This site posed a mixed chemical problem. Its strands offered backbone groups for hydrogen bonding and hydrophobic side chains to cover, but these lay among arginines and polar loops, so a binder had to accommodate grease and charge close together. The target was an unannotated protein, possibly a single domain, from an unclassified Lentimonas.

Target sequence: MILEPGETIFVASRRNFESDQRRHFVGTVERCTETTVRAIGYVFMMNLNKRFEKKPEKRTQIFSLIDSRIIINVLPSGASLDHIEYISQANRLYLCDGQDFIYDINEFRTG

Starting minibinder, 78 residues: SNEEEEDWARDNAETIANTVLKLAKAKGLDLEKITFKTVKSLIKAHFGDAFEKELEKYLPYIYKKAKKIYRKKQAAAQ

The structures and all effects on binding came from prediction, so they are informed guesses and not measurements.

At the start, binder helix 1 ran past target R23, Q61, I62, I66 and N16. Helix 2 set F47 against target T36 and I62 through S64, while helix 3 reached target R38 and F17. Each variant was made from the incumbent, the best design up to that point. Below, residues belong to the binder unless marked as the target's.

## Variant 1

E4R, L23P and K65L were predicted to impair binding severely. E4 had sat near the like-charged target E57, L23 had rested on target I66, and K65 had no stable contact. The variant could not be placed reliably. Proline may have disrupted helix 1, though its effect was not isolated.

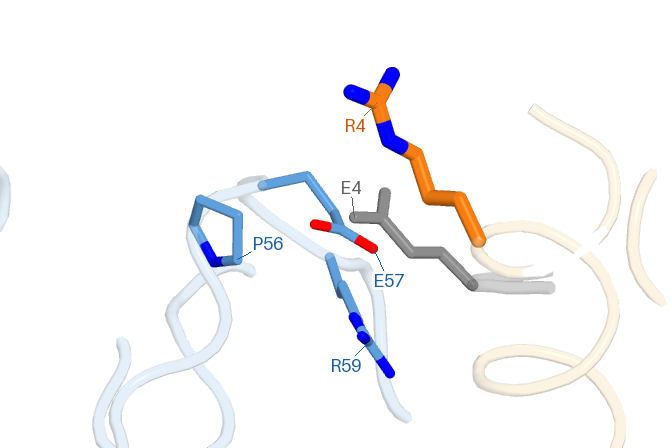
E4R near target P56, E57 and R59, with the old side chain gray, the new one orange and target residues blue. Each close-up shows one of several predicted models, with close polar atoms joined by dashes; the text follows the consensus of the predictions, so the two can differ.

## Variant 2

A50V with K72R scored above the incumbent, and both were kept. In the loop, valine reached target I62 where alanine had made no lasting contact. On helix 3, arginine preserved lysine's contact with target F17 and added a hydrogen bond to target S19. Either the extra hydrophobic cover or the new bond could have helped.

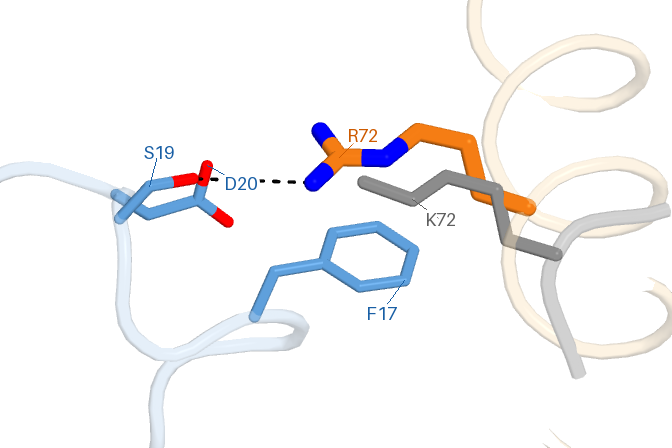
K72R with target F17, S19 and D20.

## Variant 3

N12G, L23V and K73G were predicted to diminish binding greatly. N12 had hydrogen-bonded to the backbone of target T60 and I62, which a glycine's missing side chain could not do. Valine fell short of target I66, and G73 gave up lysine's bond to target N16. All three shortenings removed contacts, so the blame could not be divided.

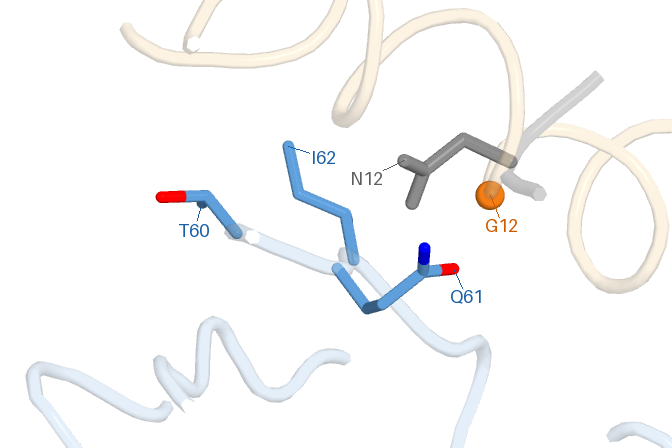
N12G with target T60, Q61 and I62.

## Variant 4

With R10M, N18P and I69M, the design was predicted to bind worse. M69 gained contact with target N16, and M10 lost only a marginal contact with target R23. However, P18 gave up asparagine's hydrogen bond to target N16, and E14 lost its own. A mid-helix proline plausibly disturbed this stretch.

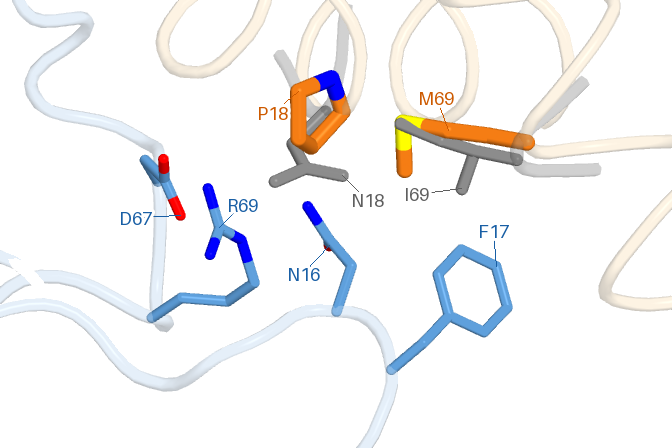
N18P and I69M with target N16, F17, D67 and R69.

## Variant 5

H46R, F47I and K73Q scored below the incumbent. R46 traded histidine's contacts with target S64 and I66 for a salt bridge to target E34 and a backbone hydrogen bond with target T35. I47 retained only target T36 from phenylalanine's broad patch, and Q73 disengaged. The pose shifted, and the new polar contacts apparently did not compensate.

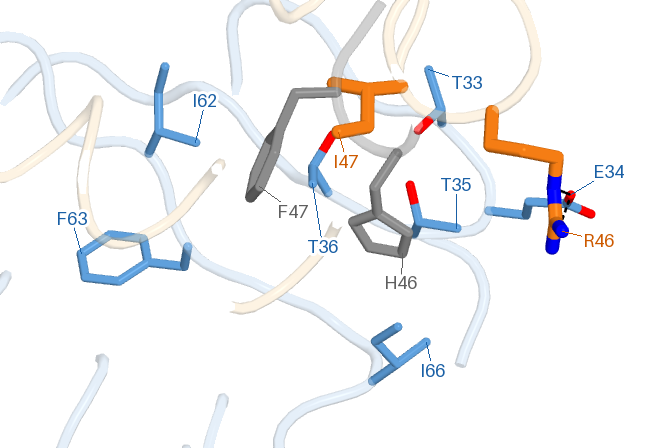
F47I and H46R with target T33 through T36, I62, F63 and I66.

## Variant 6

Predicted binding was sharply impaired by N18H, L23M and E54L. The original residues had supplied a hydrogen bond to target N16, contact with target I66 and a salt bridge to target R38, respectively. No dependable binding arrangement emerged, leaving the cause unresolved.

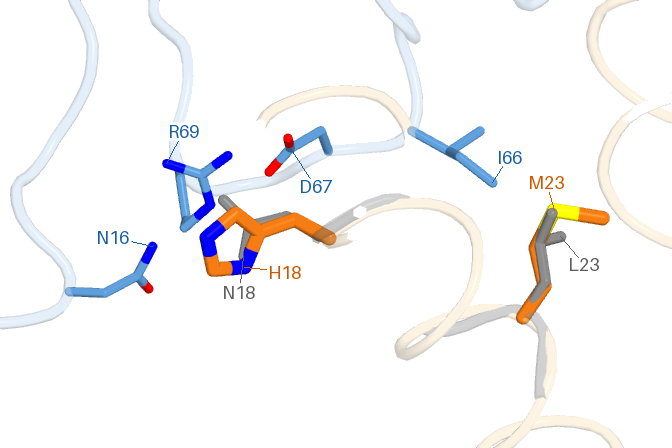
N18H and L23M with target N16, I66, D67 and R69.

## Variant 7

L55E alone was predicted to boost binding greatly and joined the incumbent. Leucine on helix 3 had lain against target I62, whereas glutamate formed a salt bridge with target R38. Engaging that arginine probably contributed, as may the accompanying adjustments: D11 gained a backbone hydrogen bond with target Q61, and H46 reached target T36.

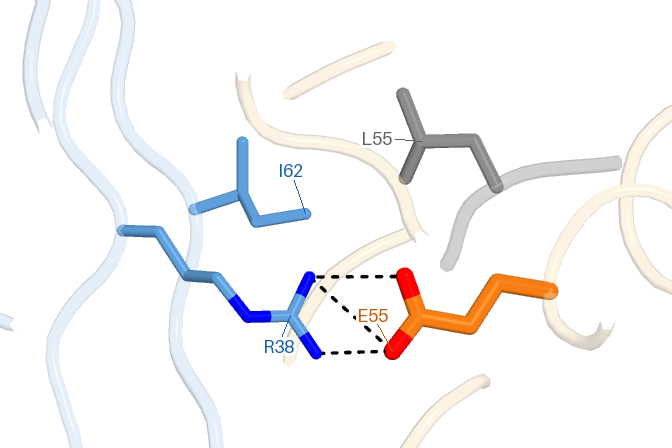
L55E with target R38 and I62.

## Variant 8

The pair N12Y and L23F scored below the incumbent. Phenylalanine still met target I66. Tyrosine leaned on target I62 but lost asparagine's hydrogen bonds to target Q61 and the T60 and I62 backbone. A ring was probably a poor substitute for a small amide along this strand.

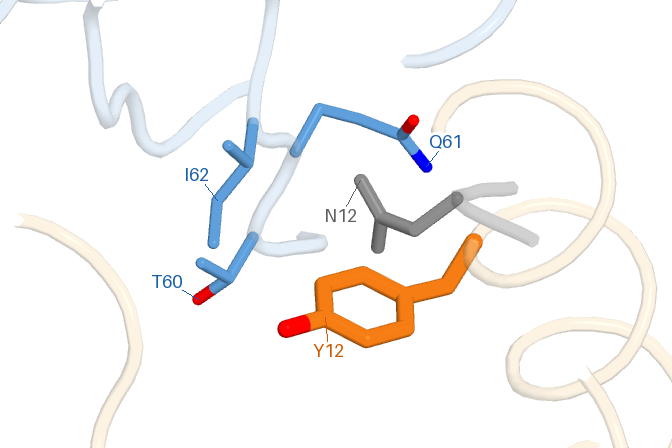
N12Y with target T60, Q61 and I62.

## Variant 9

E3S, E14N and T19H were predicted to diminish binding. S3 removed a like-charge pairing with target E57, and H19 added hydrogen bonds to target T35 and S64 beyond threonine's packing. However, N14 lost glutamate's bond to target N16, as did K73, and L23 left target I66. Local gains may have cost contacts elsewhere.

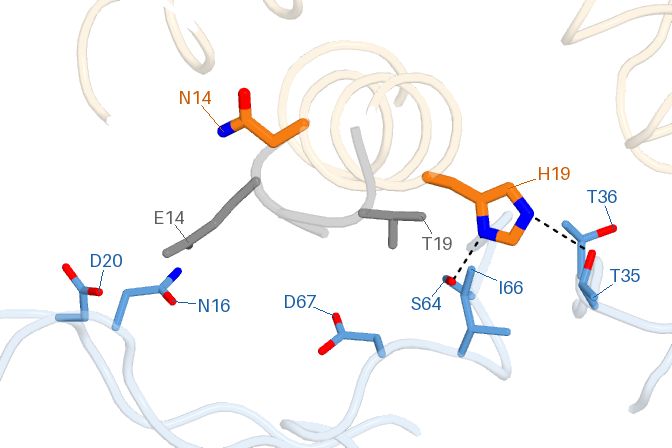
T19H and E14N with target N16, D20, T35, T36, S64, I66 and D67.

## Variant 10

R10E left predicted binding essentially unchanged and was not kept. The reversal on helix 1 removed a positive charge near target R59 and brought a backbone hydrogen bond with target R23. That looked favorable, but charge here seemed to matter little.

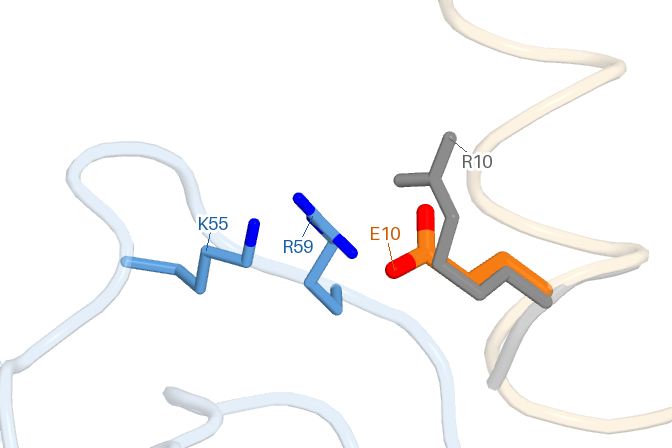
R10E with target K55 and R59.

## Variant 11

The variant with F47M, V50K and K73A was predicted to bind worse. Methionine lost phenylalanine's contact with target S64, and alanine lost the bond to target N16. K50 extended valine's contacts to target R31, C32 and V37, but placed a positive charge beside two arginines. Any of these could have been costly.

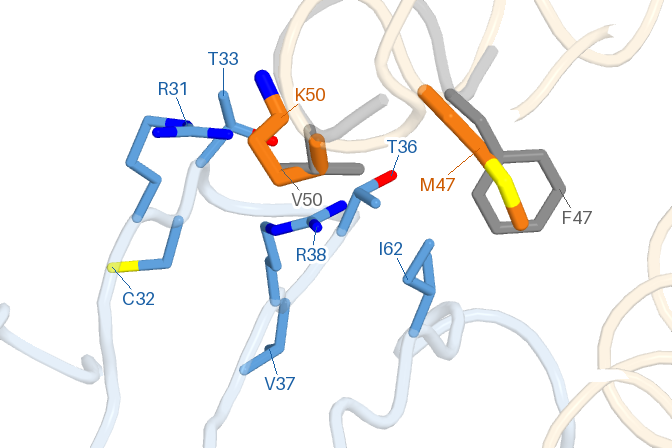
V50K and F47M with target R31, C32, T33, T36, V37, R38 and I62.

## Variant 12

D7Q, L21I and K22I, all on helix 1, were predicted to improve binding and were carried forward. Q7 stayed against target R59, giving up the salt bridge but also the repulsion from target E57. I22 exchanged lysine's bond to the target I66 backbone for packing against target I66 and D67. Position 21 stayed out of contact. Charge relief and hydrophobic cover were both plausible causes.

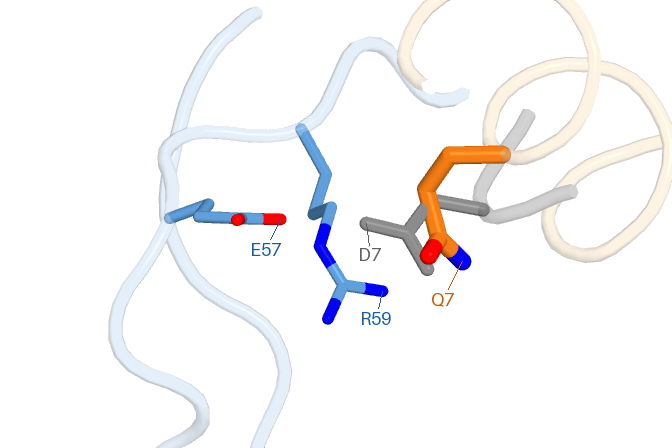
D7Q with target E57 and R59.

## Variant 13

W8L plus F51W scored below the incumbent. W8 had covered target T60 and I62, whereas leucine only grazed the strand. W51 still met target I62 but lacked F51's backbone hydrogen bond with target R31. D11 also lost its salt bridge to target R23, suggesting that the effects spread beyond the replaced residues.

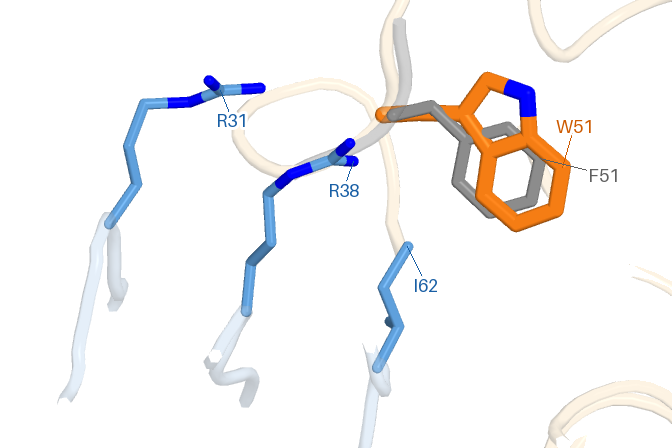
F51W with target R31, R38 and I62.

## Variant 14

On its own, N12D was predicted to impair binding. Aspartate gained salt bridges to target R23 and R59 and still bonded to target Q61, but lost the bonds to the target T60 and I62 backbone. D11 also lost its bridge to target R23. Unlike an amide, a carboxylate cannot donate hydrogen bonds, which likely mattered more than the added attraction.

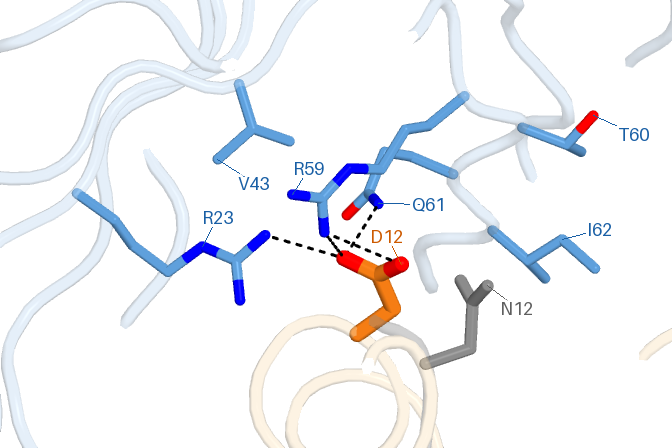
N12D with target R23, V43, R59, T60, Q61 and I62.

## Variant 15

E55W scored about level with the incumbent, so glutamate stayed. Tryptophan gave up the salt bridge to target R38 but lay across target R38, T60 and I62, while E52 picked up a bridge to that arginine. Broad aromatic contact and a neighboring acid apparently made up the difference.

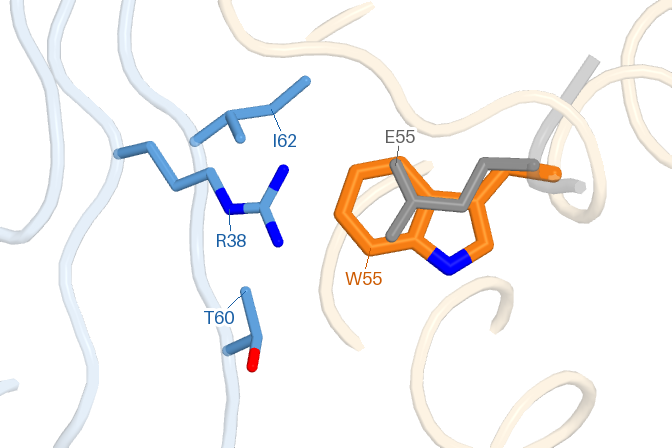
E55W with target R38, T60 and I62.

## Variant 16

Combining L23Y, E55W and R72F was predicted to diminish binding drastically. None of the new rings held a stable contact, forfeiting the earlier ones with target I66, R38, F17 and S19. Since E55W alone had been tolerated, the other replacements or the combination were the likelier cause.

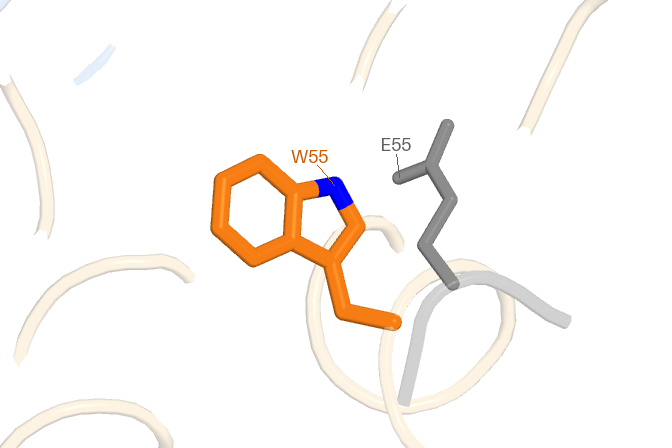
E55W, with the old binder laid onto the new pose and no target residue close enough to draw.

## Variant 17

N12G and E52Q together scored below the incumbent. Glycine again surrendered asparagine's hydrogen bonds to the target strand. In the loop, Q52 touched target R38 instead of forming glutamate's salt bridge with target R31. Both losses could have contributed.

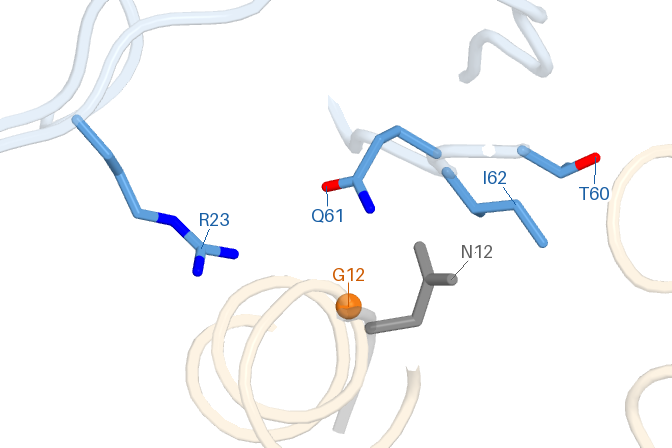
N12G with target R23, T60, Q61 and I62.

## Variant 18

W8S, N18S and R72S were predicted to bind worse as a set. S8 retained little of tryptophan's cover of target T60 and I62. S18 switched its hydrogen bond from target N16 to target R69, and S72 kept target F17 but lost target S19. The serines probably lacked the necessary bulk and reach.

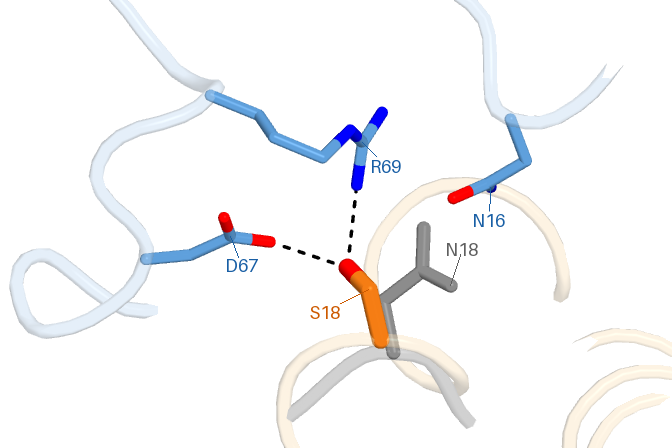
N18S with target N16, D67 and R69.

## Variant 19

D11Q, V50N and E52D were predicted to impair binding. Q11 stayed in contact but lacked aspartate's salt bridges to target R23 and R59. N50 hydrogen-bonded to target T36, which valine had packed against, and D52 added a bridge to target R38 alongside target R31. Neutralizing position 11 was a plausible cause, though it was not tested alone.

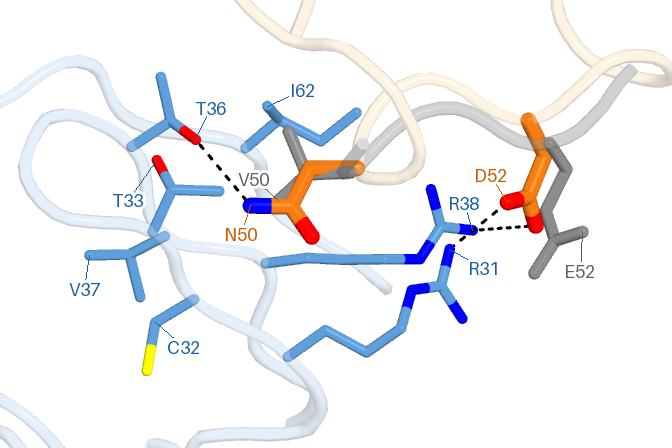
V50N and E52D with target R31, C32, T33, T36, V37, R38 and I62.

## What the predictions favored

The best design was variant 12, carrying D7Q, L21I, K22I, A50V, L55E and K72R. It scored far above the start, with a confidently modelled interface.

Final sequence: SNEEEEQWARDNAETIANTVIILAKAKGLDLEKITFKTVKSLIKAHFGDVFEKEEEKYLPYIYKKAKKIYRRKQAAAQ

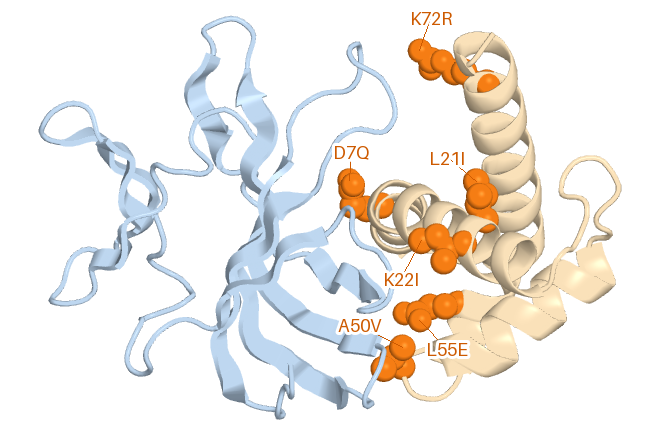
The final complex, with the target pale blue, the binder pale orange and side chains that differ from the start as orange spheres.

The clearest single-replacement evidence concerned positions 12 and 55. The predictions favored asparagine at 12, bonding to the target T60 and I62 backbone. At 55 they favored a side chain that engaged target R38, with glutamate far above leucine and tryptophan about level with glutamate.

The remaining preferences came from grouped replacements and were less certain. Acids at 11 and 52 paired with target R23, R59 and R31, while neutral glutamine served at 7. Aromatic W8 and F47 covered the strand around target I62, and V50 met target T36 and R38. I22, L23 and H46 gathered around target I66. E14, N18 and K73 hydrogen-bonded to target N16, and R72 reached target F17 and S19.

The predictions argued against prolines within helix 1, shrinking those aromatic or long polar side chains, and trading the backbone hydrogen bonds of N12 for extra salt bridges.